Designing an antibody Fv against a PqqD family protein from Eubacteriales

Target sequence (residues unprefixed below): MKYTKTISIDSLVRRAEYIDAADLNGEKVMMNLDKGRYFALNEVGSRIWDMMDRPLTVRDIVDAMTREYEIDEQSCAKEVLAFLGKMYDEELISVG

Starting Fv (heavy chain H: and light chain L:, each numbered sequentially): VH: QVQLQQPGAELVKPGASVKMSCKASGYNFKLLGMTWVKQRPGQGLEWIGDIFPANGVTNYNEKFKSKATLTVDTSSSTAYMQLRSLTSEDSAVYYCARLDIDDDFAVLSMRYWGQGTSVTVSS VL: DIVLTQSPVSLAVSLGQRATISCRASESLYDSSNNYLYWYQQKPGQAPKLLIYRASNLESGIPARFSGSGSRTDFTLTIHPVEADDVATYYCQQLVRLPRTFGGGTKLEIK

Structure prediction before any mutation:
Amino acid sequence: MKYTKTISIDSLVRRAEYIDAADLNGEKVMMNLDKGRYFALNEVGSRIWDMMDRPLTVRDIVDAMTREYEIDEQSCAKEVLAFLGKMYDEELISVG
Amino acid sequence: QVQLQQPGAELVKPGASVKMSCKASGYNFKLLGMTWVKQRPGQGLEWIGDIFPANGVTNYNEKFKSKATLTVDTSSSTAYMQLRSLTSEDSAVYYCARLDIDDDFAVLSMRYWGQGTSVTVSS
Amino acid sequence: DIVLTQSPVSLAVSLGQRATISCRASESLYDSSNNYLYWYQQKPGQAPKLLIYRASNLESGIPARFSGSGSRTDFTLTIHPVEADDVATYYCQQLVRLPRTFGGGTKLEIK
């Protein structure tokens, strides 16, 4: 049985190449034109998106978020992994 | 309090055009999308198209590409739909609805609706 | 285009009983771990009102007697117990793929 690689704390993540985003006062709007689907991120999600202008690990994101927000590391990791998993499913980011 | 205000009725002649408005308030107009839906009397719902104010991207139902034009005026937070070459088949109620965020960040659900503009095409 | 077929076209249900409305899609509505099937209620002279998003999620402010279930091509809206305020037409809608499409509607009446 073969599995598609899932995102883990050590995964390297980056924005997908063909995603345009607009900044609307700290919130992002973005389009995946291949899927014909629209996305809006709140301020926290937009911050994570901004971090991914260059490849970085999920751990790097979690470390930055725990410094910037009042959240424990385990809860933050869970939330970040869930968020990035959904972005990956929607082809907004790539892993690797 | 999100509101989408539409004019209640338009009476138009065959062959003419009509441009109807959907004035939005209570949210950041550029953040989300606006969709348009047709309902003929006693009948179901048909999707016409979407417009996303942030970048002007439109999606049209192929059935309506030659009939409808969607535009926005972000300075007045107003979306517009123009219908051209009107016939009796265009007599319907036309709704605007905001495309909204579900639990995820995808902008898809039609959570807030205008009350509709009733267009009557009569000879 | 994805065709949504609702059944029954109409039904009459006694107060306090269960109403069950089916929506069948010509193609799977599953994508990215979600089923993009939505349910609306429409009363005469009013705009549609969102009840259920992504097949099974109850919209804020909608009574818990409404529920949605199903996956891929077969979906169900359940109303239990049925109340007089539920007299309306119900529509399913898919948002997985363009063009966006609705079912033909199901009219609920109290018998």

All structures and changes in binding described here came from computation, not from measurement.

1. The first variant combined H:A106T in CDR-H3 with L:S32A in CDR-L1. H:Ala106 lay against Phe39, while L:Ser32 hydrogen-bonded to Lys35 and the Asp89 backbone. Predicted binding was stronger, and this became the running best. The threonine reached Arg37 as well as Phe39, and the alanine rested on Asp89 and Glu90. Broader packing may have outweighed the lost hydrogen bonds.

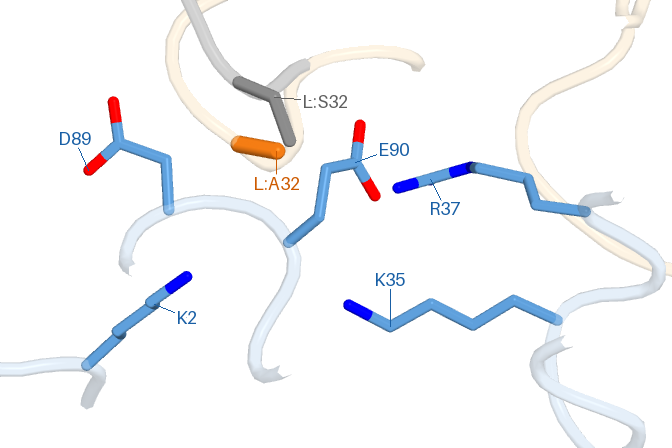
L:S32A near Lys35, Asp89 and Glu90, with the old side chain gray, the new one orange and target residues blue. Dashes in these pictures mark polar contacts in a single prediction; the description keeps to bonds found in a majority of the models.

2. H:D104N and H:L108V changed CDR-H3 residues that touched Lys86 and Arg37, respectively. Computed binding went down, and both were dropped. The valine still met Arg37, but the asparagine had no lasting contact. Losing an acidic partner for Lys86, with nothing in exchange, was a plausible cause.

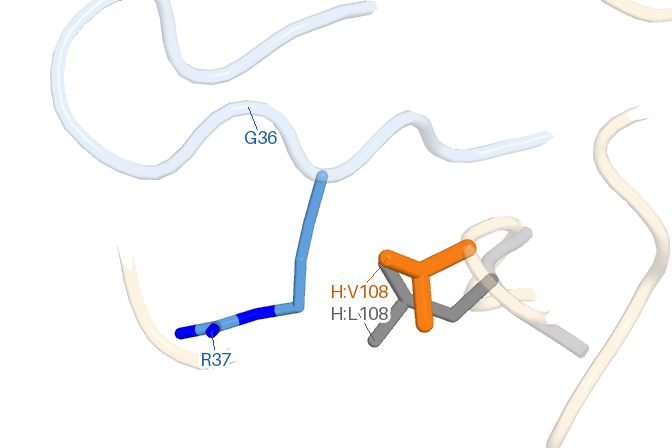
H:L108V beside Gly36 and Arg37.

3. Next came H:L31F and H:F105N. H:Leu31 in CDR-H1 only grazed the target, whereas H:Phe105 sat among Phe39, Leu41, Phe83, Lys86 and Met87. The pair was inferior by the score. The new phenylalanine lay on Leu24; the asparagine kept a backbone hydrogen bond to Ala40 but packed only against Phe39. A small polar side chain probably left this hydrophobic pocket underfilled.

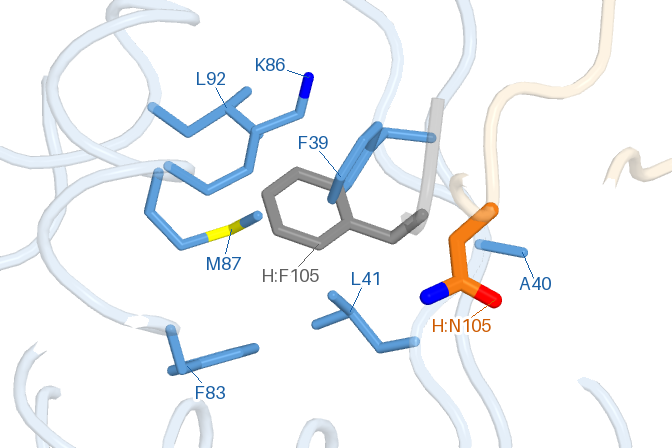
H:F105N among Phe39, Leu41, Phe83 and Met87.

4. H:G33P altered a CDR-H1 residue with no steady contact, and L:L98V shortened a CDR-L3 residue lying on Lys35 and Gly36. The modelled interaction got stronger, so both were carried forward. The proline packed against Tyr38, H:Asp50 gained a hydrogen bond to that tyrosine, and H:Val57 met Leu33, while L:Val98 only brushed the target. A snugger fit around Tyr38 may have helped, though neither replacement was tested alone.

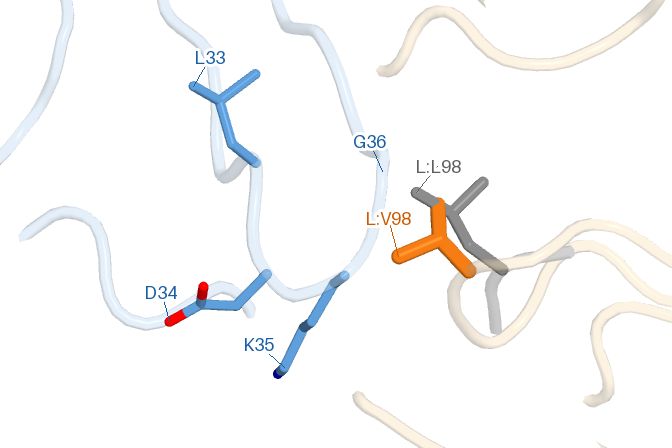
L:L98V beside the target loop from Leu33 to Gly36.

5. H:D50K reversed the charge of the CDR-H2 residue bonded to Tyr38, and L:R97L replaced an arginine at the fringe of Asp34 and Lys35. Predicted binding was far weaker. The lysine bonded to the Gly36 backbone instead of Tyr38, H:Asn59 lost hold of Leu33, and the leucine scarcely reached Lys35. Disruption around Tyr38 seemed the likelier cause.

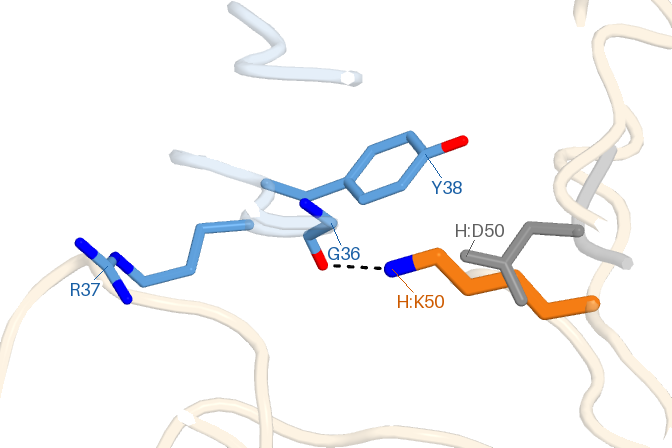
H:D50K with Gly36, Arg37 and Tyr38.

6. This variant paired H:N59H with L:V96E. H:Asn59 hydrogen-bonded to the Leu33 backbone, and L:Val96 used its own backbone to bond to Arg37. The changes were expected to reduce affinity. Both bonds survived, and L:Arg54 came near the like-charged Lys86, but the contacts offered no clear explanation.

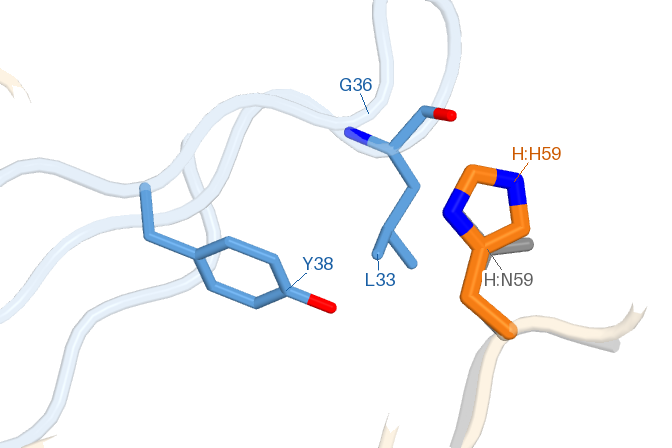
H:N59H near Leu33, Gly36 and Tyr38.

7. L:D31S removed an aspartate that formed salt bridges with Lys35 and Arg37 but lay near the like-charged Glu90. L:L95G removed a leucine that just brushed the two basic residues. Computed binding went down. The serine offered only a hydrogen bond to Arg37, probably too little to repay the salt bridges, and L:Arg100 stopped packing on Gly36.

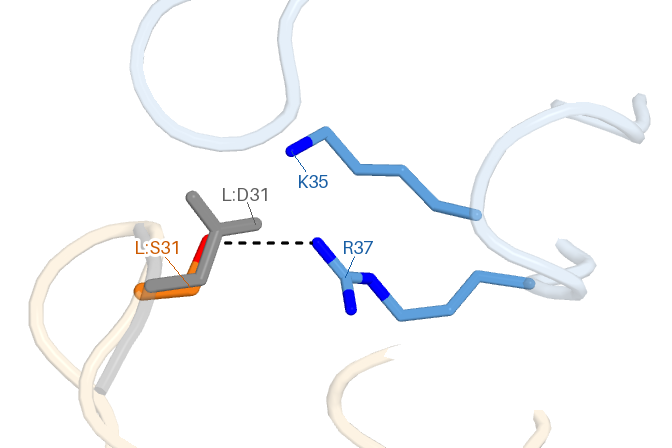
L:D31S facing Lys35 and Arg37.

8. L:A32L and L:Y36R both fell in CDR-L1. The alanine rested on Asp89 and Glu90; the tyrosine lay against Arg37 and hydrogen-bonded to Glu90. Predicted binding was about the same, and neither was kept. The leucine found no new partners, while the arginine put positive charge beside Arg37. The contacts did not show why this was tolerated.

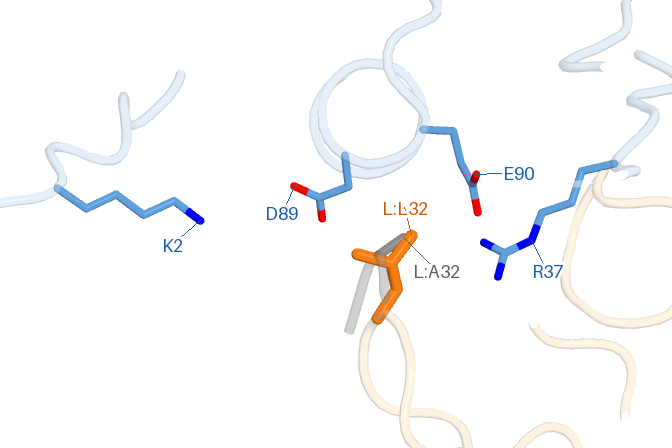
L:A32L near Arg37, Asp89 and Glu90.

9. L:L95P and L:V96I replaced CDR-L3 neighbours, the first marginally in contact and the second backbone-bonded to Arg37. The modelled interaction got much weaker. The proline made no steady contact, the isoleucine touched Arg37 without the bond, and CDR-H2 lost contacts with Leu24 and Leu33. Proline restricts the backbone and may have distorted the loop.

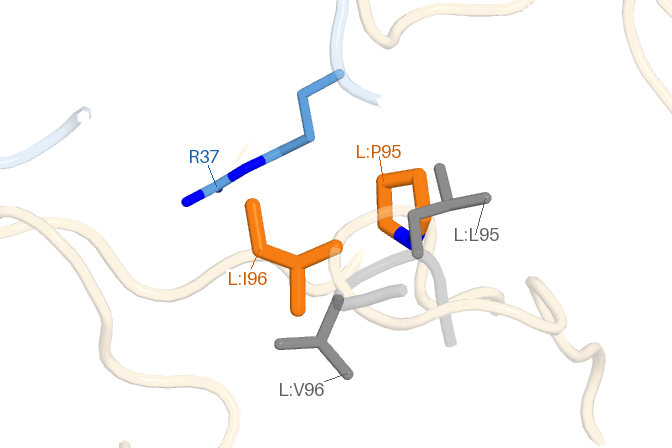
L:V96I and L:L95P beside Arg37.

10. L:Y30S changed a residue without steady target contact, and L:R100Y replaced an arginine hydrogen-bonded to the Gly36 backbone. This variant was far inferior by the score. No reliable bound arrangement emerged, so new contacts could not be read. The arginine may have been an anchor, or the tyrosine may have supported CDR-L1.

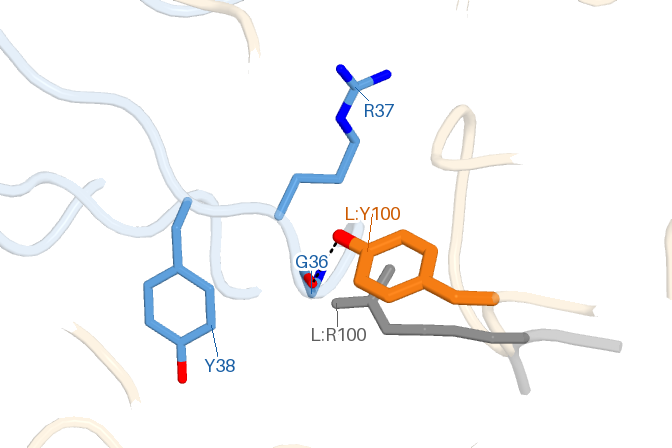
L:R100Y with Gly36, Arg37 and Tyr38.

11. H:A54V enlarged a CDR-H2 residue lying on Leu24, while L:L95G again removed the lightly touching leucine. Computed binding hardly moved, and the running best stood. The valine additionally reached Ala22. Unless it masked a cost of the glycine, this pointed to L:D31S as the liability in variant 7.

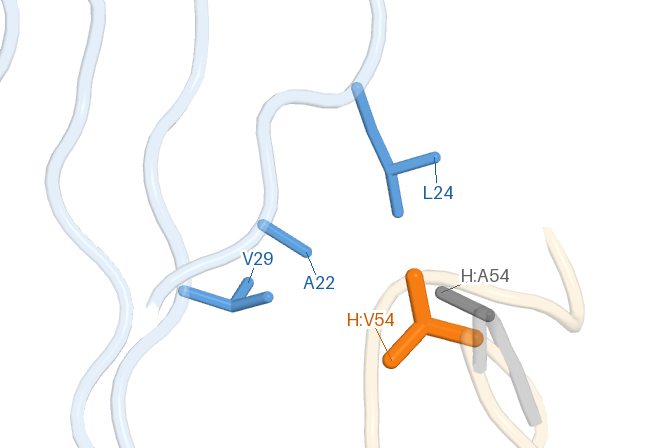
H:A54V near Ala22, Leu24 and Val29.

12. H:D50E lengthened the partner of Tyr38, and H:F105H replaced the ring in the hydrophobic pocket. The pair was expected to reduce affinity greatly. The glutamate kept the Tyr38 bond. The histidine still bonded to Ala40 and touched Leu41 and Phe83, but lost Phe39, Lys86 and Met87, suggesting that a smaller, polar ring suited the pocket poorly.

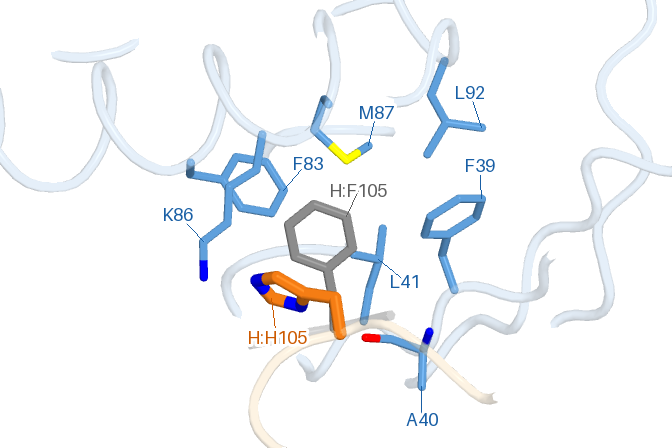
H:F105H among Phe39, Ala40, Leu41 and Phe83.

13. L:A32S restored the starting serine where alanine touched Asp89 and Glu90, and L:S33G removed a side chain that skimmed Asp89. Predicted binding was essentially unchanged, so neither was adopted. The serine touched only Asp89, and the glycine had no steady partner. This hinted, without proof, that H:A106T had mattered more in variant 1.

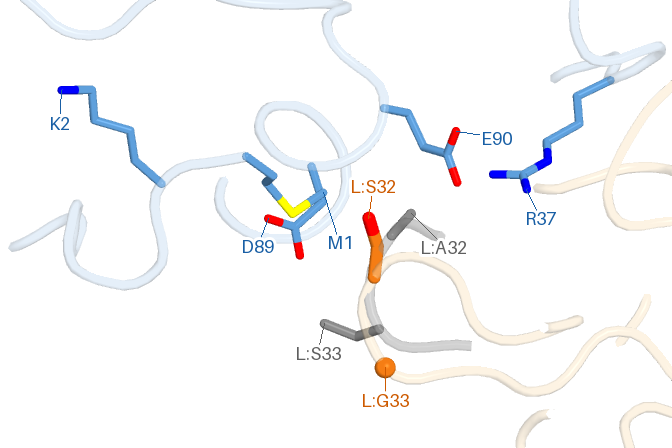
L:A32S and L:S33G near Asp89 and Glu90.

14. H:K30T replaced a lysine at the edge of Leu24, and L:Y36F removed the hydroxyl bonded to Glu90. The score was about level, leaving the running best in place. The threonine remained peripheral and the phenylalanine still lay against Arg37, so the hydroxyl appeared dispensable.

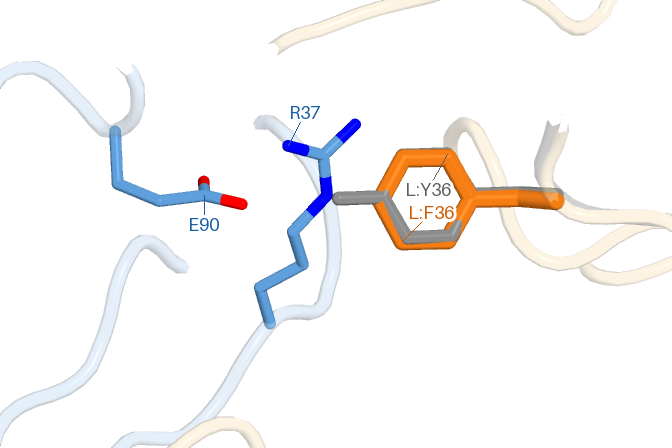
L:Y36F with Arg37 and Glu90.

15. H:D104W and L:D31Y exchanged two aspartates for aromatic residues. The first had a salt bridge to Lys86, the second to Lys35 and Arg37. The changes were expected to enhance affinity, and both entered the running best. The tryptophan covered Ala82, Phe83 and Lys86. The tyrosine lay along Lys35 and Arg37 and hydrogen-bonded to Glu91. H:Phe105 also reached Leu92, and H:Thr106 bonded to Glu90, although L:Tyr36 and L:Val96 lost their bonds to Glu90 and Arg37. Rings can pack against the aliphatic stems of lysine and arginine, which may explain why they could stand in for charge where asparagine and serine apparently could not.

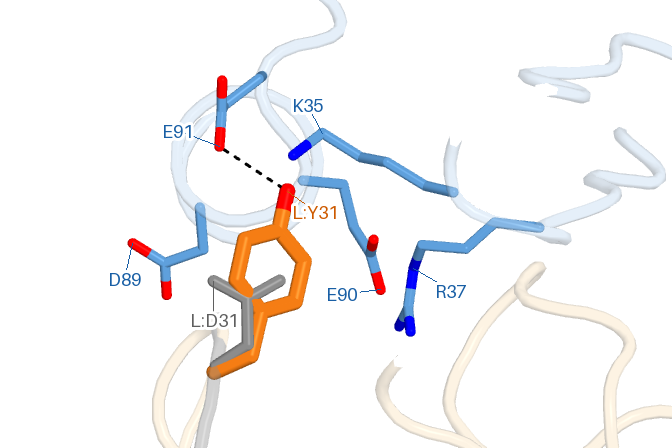
L:D31Y among Lys35, Arg37, Glu90 and Glu91.

16. H:L31K replaced a leucine resting on Leu24, and L:A32S an alanine resting on Asp89. The modelled interaction stayed much the same, and neither was retained. The lysine added a salt bridge to Glu27, and the serine a bond to the Asp89 backbone. Such polar contacts may merely have repaid the cost of displacing water.

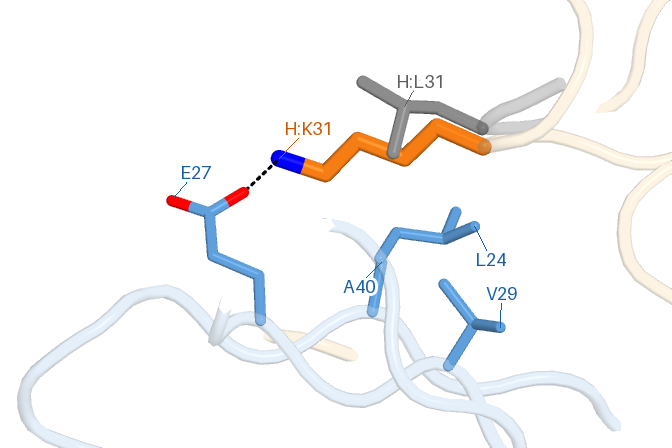
H:L31K near Leu24 and Glu27.

17. H:T106S trimmed the residue touching Phe39 and bonded to Glu90, while L:L95W enlarged a leucine that barely reached Arg37. Computed binding went down sharply. The serine kept both contacts. The tryptophan pressed on Gly36 and bonded to its backbone, and H:Leu108 lost Arg37. Crowding by the large ring was a possible cause, though it was not isolated.

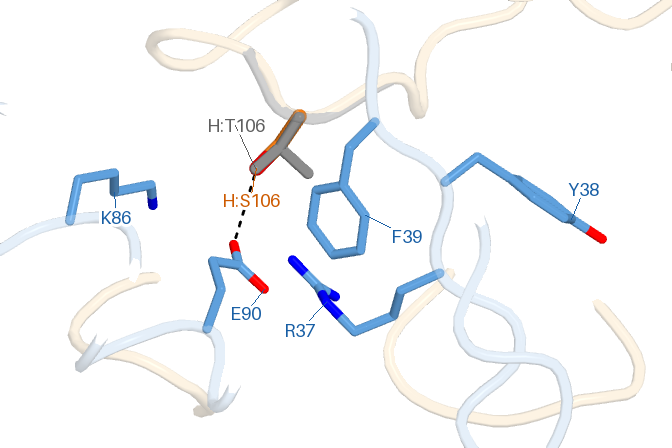
H:T106S near Phe39 and Glu90.

18. H:K30S changed the lysine skirting Leu24, and H:F105R replaced the pocket phenylalanine. Predicted binding was much weaker. The serine stayed marginal. The arginine kept the Ala40 backbone bond but packed only on Ala40 and Leu41, and H:Trp104 lost Ala82. A charged side chain probably fitted this nonpolar site badly, consistent with variants 3 and 12.

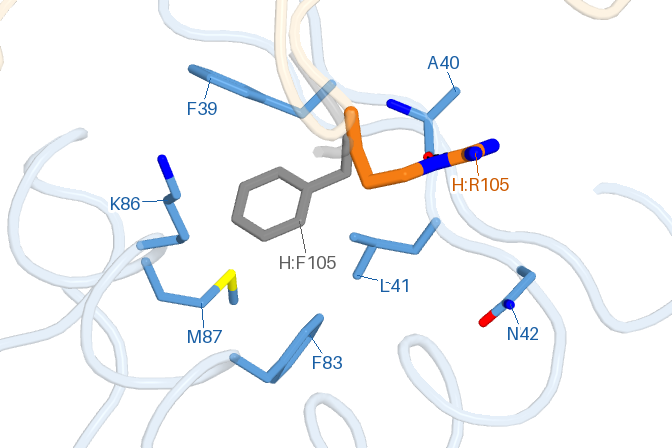
H:F105R among Ala40, Leu41, Phe83 and Met87.

The overall best was variant 15, carrying H:G33P, H:D104W, H:A106T, L:D31Y, L:S32A and L:L98V. Its predicted binding was far stronger than that of the starting Fv, and its interface was modelled with confidence.

Final sequence: VH: QVQLQQPGAELVKPGASVKMSCKASGYNFKLLPMTWVKQRPGQGLEWIGDIFPANGVTNYNEKFKSKATLTVDTSSSTAYMQLRSLTSEDSAVYYCARLDIDDWFTVLSMRYWGQGTSVTVSS VL: DIVLTQSPVSLAVSLGQRATISCRASESLYYASNNYLYWYQQKPGQAPKLLIYRASNLESGIPARFSGSGSRTDFTLTIHPVEADDVATYYCQQLVRVPRTFGGGTKLEIK

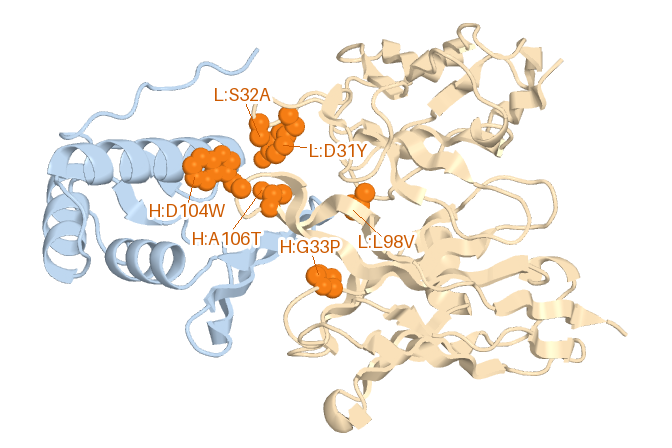
The final complex, with the target pale blue, the binder pale orange and side chains that differ from the start as orange spheres.

The predictions favored a CDR-H3 that paired with the target strand, through backbone bonds from H:Val107 to Tyr38 and from H:Phe105 to Ala40. They favored phenylalanine at H:105, in the pocket of Phe39, Leu41, Phe83, Met87 and Leu92. Beside it, H:Trp104 covered the helix, H:Asp103 paired with Lys86, and H:Thr106 bonded to Glu90. Tyr38 was best served by H:Pro33 and the hydrogen-bonding H:Asp50, and the neighbouring loop by H:Asn59 and L:Arg100 bonding to its backbone. Aromatic rings at L:31 and L:36 suited Arg37, while H:30, H:31, L:32 and L:33 seemed tolerant.

The predictions argued against polar or charged residues at H:105, lysine at H:50, proline or tryptophan at L:95, loss of L:Arg100, and small neutral residues at H:104 or L:31. Because every variant changed two residues, these preferences remained inferences.